# Editing a minibinder against a NodB homology domain-containing protein

The target was a NodB homology domain-containing protein from Spirosomataceae.

Target sequence: MKKLKFFSLLFVFFLILNANAQNQIAITIDDLPFVSELNLKHAEESTDKLLDKIKKNGIKAVGFVNEKSVVKLGEMDNRAAMLERWLFNGNQLGNHTFSHPSFNTTSLEDFKTELLKGEVITSELNKKYRETKKYFRYPFLQTGPDSLKKYGFEKVLAEQGYINAPVTIEADDWYFNKVYMDAMRAGSKELMKTVAEKYIQHNKEYFDYYLKLTQEVVGRPIKHIFLCHANALNADYFDELCKVMTDKGFSFISLDEALTDEIYKHKETVLTTGGFPWLHRWRMTDKKKTTIKDVEIPADIKALYEKK

Starting binder sequence: MSDEETEKKLKKLKELVREIFGIVNYDVRELLEIENLDEYGEYLGDLDEEKAEEIIKIIKELKEKR

Computed backbone of the complex, before any changes:
Amino acid sequence: MKKLKFFSLLFVFFLILNANAQNQIAITIDDLPFVSELNLKHAEESTDKLLDKIKKNGIKAVGFVNEKSVVKLGEMDNRAAMLERWLFNGNQLGNHTFSHPSFNTTSLEDFKTELLKGEVITSELNKKYRETKKYFRYPFLQTGPDSLKKYGFEKVLAEQGYINAPVTIEADDWYFNKVYMDAMRAGSKELMKTVAEKYIQHNKEYFDYYLKLTQEVVGRPIKHIFLCHANALNADYFDELCKVMTDKGFSFISLDEALTDEIYKHKETVLTTGGFPWLHRWRMTDKKKTTIKDVEIPADIKALYEKK
Amino acid sequence: MSDEETEKKLKKLKELVREIFGIVNYDVRELLEIENLDEYGEYLGDLDEEKAEEIIKIIKELKEKR
Repeated sequence: MKKLKFFSLLFVFFLILNANAQNQIAITIDDLPFVSELNLKHAEESTDKLLDKIKKNGIKAVGFVNEKSVVKLGEMDNRAAMLERWLFNGNQLGNHTFSHPSFNTTSLEDFKTELLKGEVITSELNKKYRETKKYFRYPFLQTGPDSLKKYGFEKVLAEQGYINAPVTIEADDWYFNKVYMDAMRAGSKELMKTVAEKYIQHNKEYFDYYLKLTQEVVGRPIKHIFLCHANALNADYFDELCKVMTDKGFSFISLDEALTDEIYKHKETVLTTGGFPWLHRWRMTDKKKTTIKDVEIPADIKALYEKK
Repeated sequence: MSDEETEKKLKKLKELVREIFGIVNYDVRELLEIENLDEYGEYLGDLDEEKAEEIIKIIKELKEKR
């Protein structure tokens, strides 16, 4: 009785200490070299700005590449150089397919072709920088709507030496960035600032949501994997986004380190067309309902998004 | 099928999907992209047999209009 009670008290004390332990998050960024830019110069300057902020915050990120976006007529060398700057600054590059197709409407064989076409420039750059890890990110986080596609492509990834990069926390930045870029093209610096402030506030709430969801689904802190995109909104406001995370006790880790969490060995069996973060995939696999209210994009942002 | 009937079916589909998946931001039109409805029906049936049957029926009706 006393030994069991003492062991239970030590176990509870250990859990309390670990519950107060620093949150850990890997930064992953999709749609390299860049998306939604005004022109090549804007993409190049924004890439340098984003990379400087990544480095300043002590982050080793993984950037996921759409190689179709590199092979733009007259700009290929410049856009390949943008990818090389990621590696030069100590980051990693992963495969995001060639053209970012939906796996819902793409055959398994065509999706395999997309993988292989998506590694040509990236593999040469990785070789130059002695990067040996091969990371893949599903476009739209769509892992296949049936068992043939889902498990067939998992086999393709394994055969080609790729590791899937899951997502546990997303930003909805692509939604805010459309409105941000519309404002930029219209010359409305005031609206740009308002959209960016709402984006940051949204993520303050969204991180709280995902931390609560993690506790509900997993029952402990995990090594998180964050998804955002290589766009102007993030290039301009990445420091503020990082502050949201550090104010909530997050420290930055590599994707290599995040994937050491045992939760990523948990099989998920979701067969649907939706692209969901892995907390939902694990919850649905375990047939767990959530009691935690999702965070909606602000109504005024929705109205501006739908305007055009 | 009329546009009103289509919207009513999409609304019902959204309600059923929310009840099974517990996800508010799911675009139920993506369910029309499913090719193997027999397997999907079995998958949903493991979650909720009655709702699975209704979901598959609605998907088939919407796909026939396309």

All structures and binding changes here were predicted computationally, and none was confirmed by measurement.

## Step 1

The binder's asparagine 25 went to histidine and glutamate 30 to tyrosine. Asn25, in a loop, had no stable partner, while Glu30, on helix 2, grazed target Gln142, Thr273 and Gly274.

Benchmarked against the starting design, the first reference, the variant ranked far lower for predicted binding and was dropped. It could not be placed reliably on the target, so no contacts explained the loss.

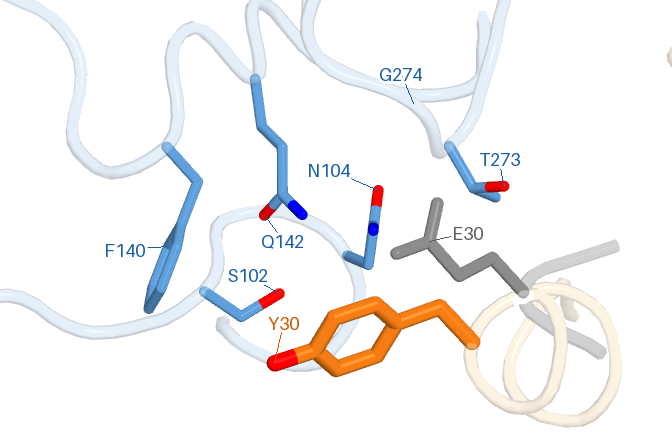
Glutamate 30 to tyrosine near target Gln142, Thr273 and Gly274, with the old side chain gray, the new one orange and target residues blue. Each close-up shows one of several predicted models, with close polar atoms joined by dashes; the text counts only contacts that most of the models share.

## Step 2

The edits were glutamate 19 to glutamine, isoleucine 34 to leucine and glutamate 39 to alanine. Glu19 (helix 1) made no lasting contact, and loop residue Ile34 rested on target Thr273. Glu39 (helix 3) hydrogen-bonded to the side chain and backbone of target Ser147, close to the negative Asp146.

The set was computed to be strongly detrimental and was discarded. No trustworthy pose emerged. Losing the Ser147 bonds may have outweighed any relief from charge repulsion, although the other edits could share the blame.

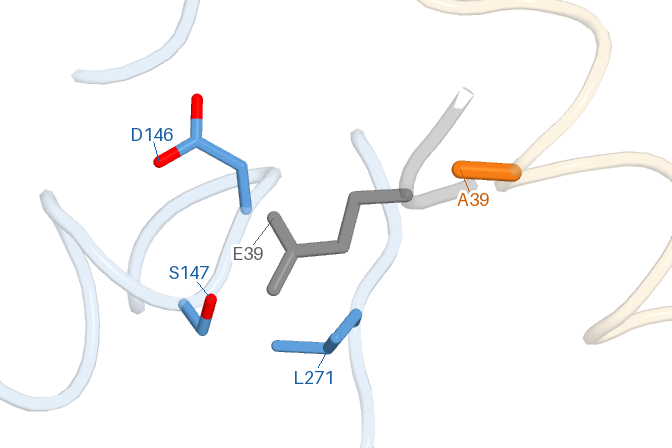
Glutamate 39 to alanine beside target Asp146, Ser147 and Leu271.

## Step 3

This step changed glutamate 30 to aspartate and aspartate 46 to methionine. Glu30 had only its glancing contacts, and Asp46, on helix 3, just reached target Lys287.

The predicted verdict was reduced binding, so the reference stood. Asp30 lay against target Thr273, and Met46 still hardly reached Lys287. Elsewhere, binder Phe21 lost its packing with target Thr272, and binder Tyr40 with target Leu271, suggesting a looser fit.

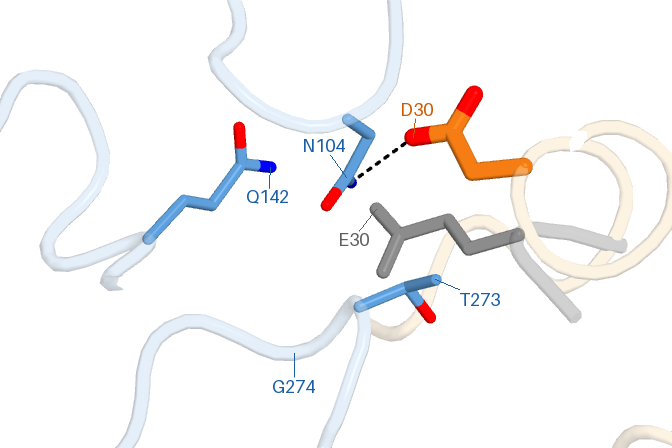
Glutamate 30 to aspartate among target Asn104, Gln142 and Thr273.

## Step 4

Isoleucine 23 went to proline, tyrosine 40 to leucine and tyrosine 43 to phenylalanine. Loop residue Ile23 leaned on target Phe276 and His280. On helix 3, Tyr40 covered target Leu271 and Thr272, hydrogen-bonding to the latter, and Tyr43 covered target Val270 and Leu271.

With the reference as the baseline, these edits raised predicted affinity, and the variant became the new reference. Phe43 additionally reached target Thr272 and Met284, Pro23 shifted to target Thr290 and Asp294, and Leu40 kept only faint contact. Binder Val24 left target Asp294 for Phe276 and His280, while binder Asp46 settled against target Lys287. A ring without a hydroxyl may have suited the largely nonpolar patch facing position 43, but no edit was isolated.

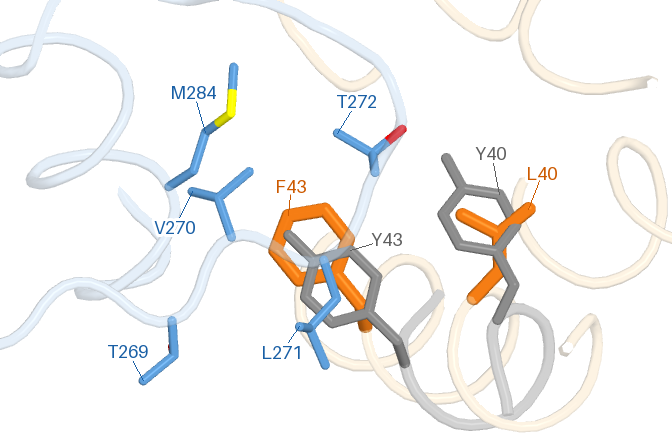
Tyrosine 43 to phenylalanine and tyrosine 40 to leucine, with target Val270, Leu271, Thr272 and Met284.

## Step 5

Glutamate 30 to tyrosine was paired with aspartate 46 to phenylalanine. In the reference, Glu30 lay against target Thr273 and Asp46 against target Lys287.

Against the reference, the variant ranked far lower for predicted binding and was set aside. Its placement was uncertain. Tyr30 also featured in step 1, so the bulky ring was a plausible suspect.

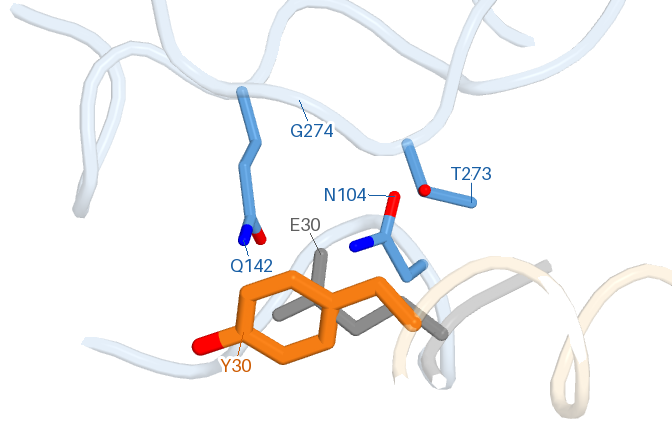
Glutamate 30 to tyrosine, with target Asn104, Gln142 and Thr273.

## Step 6

The edits were phenylalanine 21 to methionine and phenylalanine 43 to histidine. Phe21, on helix 1, contacted target Thr272, Phe276 and Met284, and its backbone hydrogen-bonded to target Arg283. Phe43 spanned target Val270, Leu271, Thr272 and Met284.

The pair was predicted to be highly detrimental, and both phenylalanines stayed. There was no dependable pose to inspect. Both rings had shared one patch, which a flexible methionine and a smaller, more polar histidine probably covered less well.

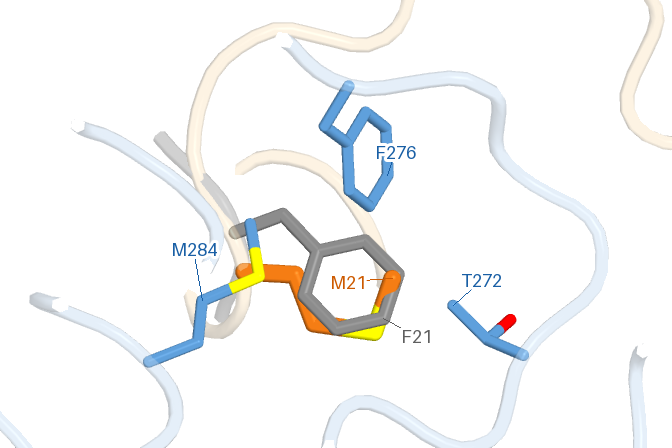
Phenylalanine 21 to methionine, overlaid on the earlier design's pose, with target Thr272, Phe276 and Met284.

## Step 7

Glutamate 30 went to leucine and asparagine 36 to tyrosine. Glu30 rested on target Thr273, and loop residue Asn36 brushed target Asp146.

The computed verdict was greatly reduced binding, and neither edit was kept. The variant found no convincing position. Leucine may have been a poor match for the polar surroundings of position 30, though Tyr36 could also have been responsible.

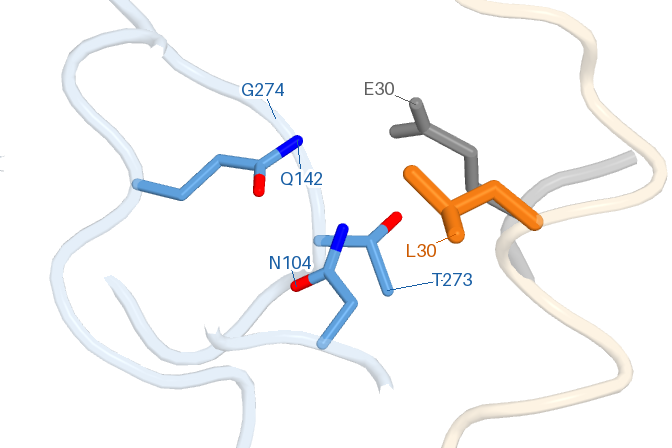
Glutamate 30 to leucine, overlaid on the earlier design's pose, with target Asn104, Gln142 and Thr273.

## Step 8

This step changed glutamate 33 to aspartate and leucine 47 to glutamate. Glu33 (helix 2) contacted target Thr105, and Leu47 (helix 3) sat against target Met284 and Lys287.

Relative to the reference, the edits sharply lowered expected affinity and were dropped. The modelled complex was too uncertain to read. A charge beside the nonpolar Met284 may have been costly, as may the shorter reach of Asp33.

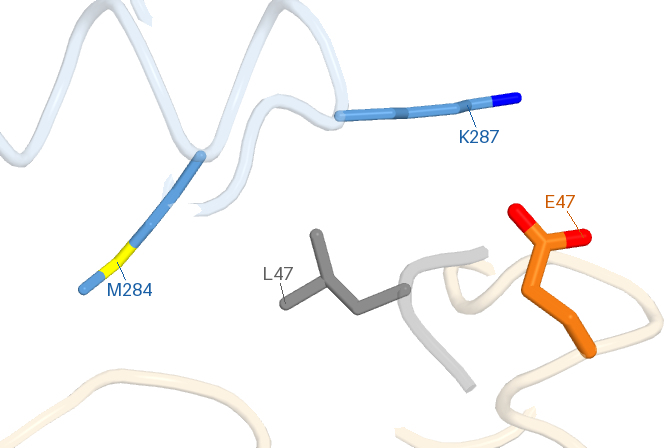
Leucine 47 to glutamate, overlaid on the earlier design's pose, with target Met284 and Lys287.

## Step 9

Valine 24 went to lysine and leucine 40 back to tyrosine. Loop residue Val24 lay on target Phe276 and His280, while Leu40 skimmed target Leu271 and Thr272.

Benchmarked against the reference, the variant ranked higher for predicted binding and replaced it. Lys24 formed salt bridges with target Asp172 and Asp294, hydrogen-bonded to Tyr206 and the Val295 backbone, and lay along Asp294, Val295 and Ile297. Its own backbone also bonded to Asp294. Tyr40 recovered its packing and its bond to target Thr272. Binder Pro23 moved onto target Phe276 and His280, and binder Arg18 paired with target Glu296. A long, positive side chain likely suited this acidic region, but the restored tyrosine may have contributed too.

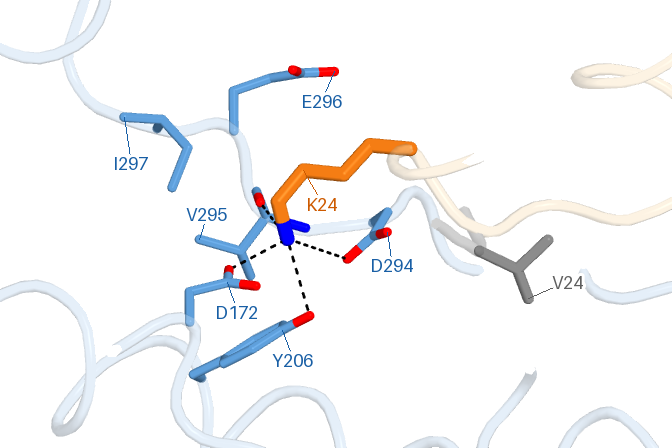
Valine 24 to lysine, with the old binder overlaid on the new pose, among target Asp172, Tyr206, Asp294 and Val295.

## Step 10

The edits were isoleucine 20 to phenylalanine and glutamate 39 to arginine. Ile20, on helix 1, grazed target Arg283. Glu39 hydrogen-bonded to target Ser147 and rested on Leu271.

The combination was modelled as strongly detrimental and was discarded. No reliable pose resulted. An arginine side chain cannot accept a backbone hydrogen bond as glutamate can, which might have mattered, as might the added bulk at position 20.

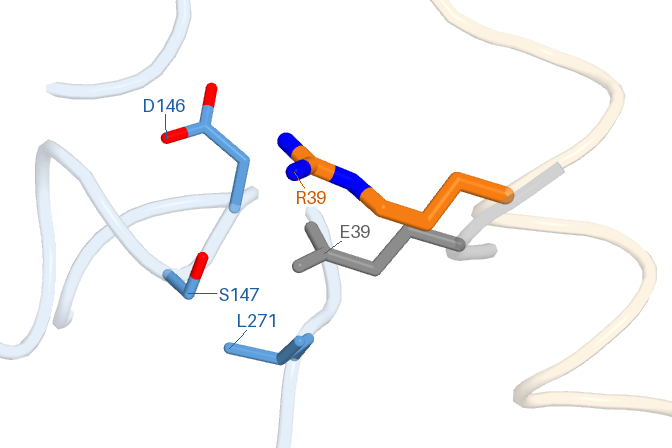
Glutamate 39 to arginine beside target Asp146, Ser147 and Leu271.

## Step 11

Glutamate 30 went to aspartate, isoleucine 34 to phenylalanine and aspartate 48 to glutamate. Glu30 by now hydrogen-bonded to target Asn104 and Gln142 and, like Ile34, touched target Thr273. Loop residue Asp48 just reached target Lys289.

The predicted verdict was much weaker binding, leaving the reference in place. Asp30 held target Asn104 and Thr273 but lost Gln142, Phe34 contacted target Pro145 instead of Thr273, and Glu48 gained a salt bridge to Lys289. Binder Tyr40 lost its bond to target Thr272, and binder Asp46 its salt bridge to target Lys287. These losses apparently outweighed the new charge pair.

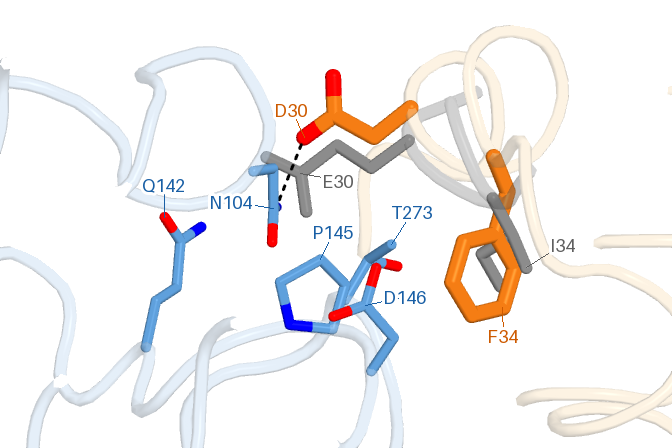
Glutamate 30 to aspartate and isoleucine 34 to phenylalanine, with target Asn104, Gln142, Pro145 and Thr273.

## Step 12

This step changed glutamate 39 to histidine and tyrosine 40 to threonine. Both old residues lay against target Leu271, with Glu39 hydrogen-bonded to target Ser147 and Tyr40 to target Thr272.

With the reference as the baseline, the edits greatly lowered predicted affinity and were not kept. The binder's position was unresolved. Leucine had been tolerated at position 40, whereas every variant lacking Glu39 fared badly, which cast suspicion on His39 without clearing Thr40.

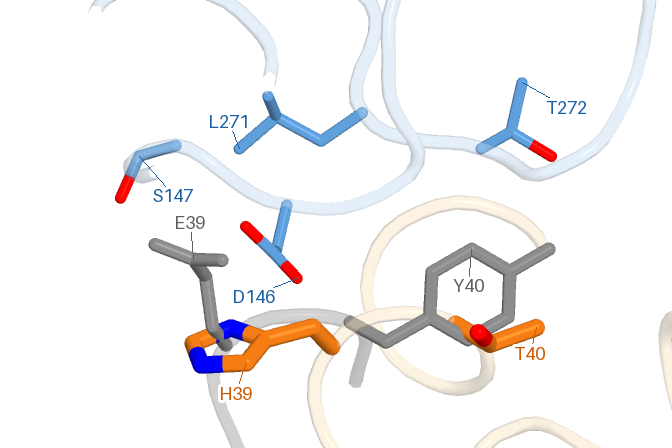
Glutamate 39 to histidine and tyrosine 40 to threonine, with target Ser147, Leu271 and Thr272.

## Step 13

Proline 23 went to leucine and aspartate 46 to glutamate. Pro23 sat on target Phe276 and His280, and Asp46 both packed against and formed a salt bridge with target Lys287.

The variant ranked above the reference for predicted binding and took its place. Leu23 kept proline's partners and added target Met284, while Glu46 touched Lys287 without the salt bridge. Binder Gly22 gained a backbone bond to target Arg283, and binder Tyr26 gained packing with target Thr272. However, binder Phe21 lost target Phe276, and binder Lys24 lost its Asp294 salt bridge and Val295 packing. Fuller nonpolar coverage and a less constrained loop were plausible reasons, though Leu23 was never tested alone.

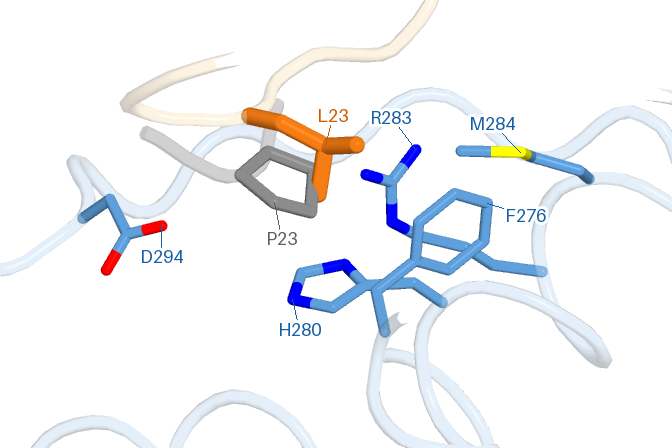
Proline 23 to leucine among target Phe276, His280, Arg283 and Met284.

## Step 14

The edits were phenylalanine 21 to tryptophan and glutamate 30 to threonine. Phe21 contacted target Thr272 and Met284, with its backbone bonded to Arg283. Glu30 bonded to target Asn104 and Gln142 and rested on Thr273.

The pair was computed to be highly detrimental and was dropped. Trp21 added contacts with target Val270 and Phe276, while Thr30 bonded only to target Thr273. Binder Lys24 regained the contacts lost in step 13, but binder Gly22 and Leu23 gave up their new ones. The larger ring may have disturbed that loop, and threonine was probably too short to replace glutamate.

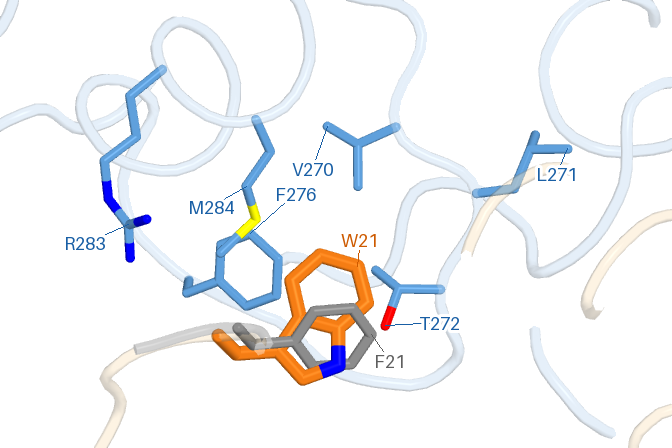
Phenylalanine 21 to tryptophan, with target Val270, Thr272, Phe276 and Met284.

## The final design and what the target wants

The best design came from step 13 and ranked far above the start for predicted binding, with a confidently modelled interface. Its net edits were isoleucine 23 to leucine, valine 24 to lysine, tyrosine 43 to phenylalanine and aspartate 46 to glutamate.

Final binder sequence: MSDEETEKKLKKLKELVREIFGLKNYDVRELLEIENLDEYGEFLGELDEEKAEEIIKIIKELKEKR

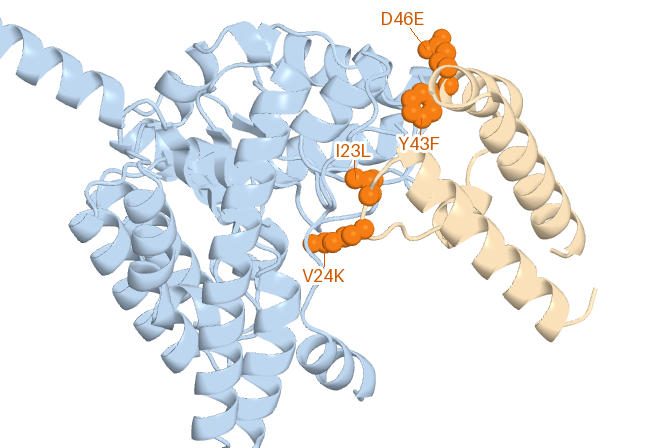
The whole final complex, with the target pale blue, the binder pale orange and side chains that differ from the start as orange spheres.

The predictions favored a nonpolar cluster of binder Phe21, Leu23, Phe43 and Leu47 over target Val270, Leu271, Phe276 and Met284, with binder Tyr26 and Tyr40 hydrogen-bonding to target Thr272. Around it, they favored a lysine at 24 reaching target Asp172 and Tyr206, a glutamate at 30 bridging target Asn104 and Gln142, and a glutamate at 39 holding target Ser147.

They disfavored every variant that replaced Glu30, Glu39 or Phe21, along with those putting histidine at 43 or glutamate at 47. Since edits always came in groups, these preferences remain inferences from predicted combinations.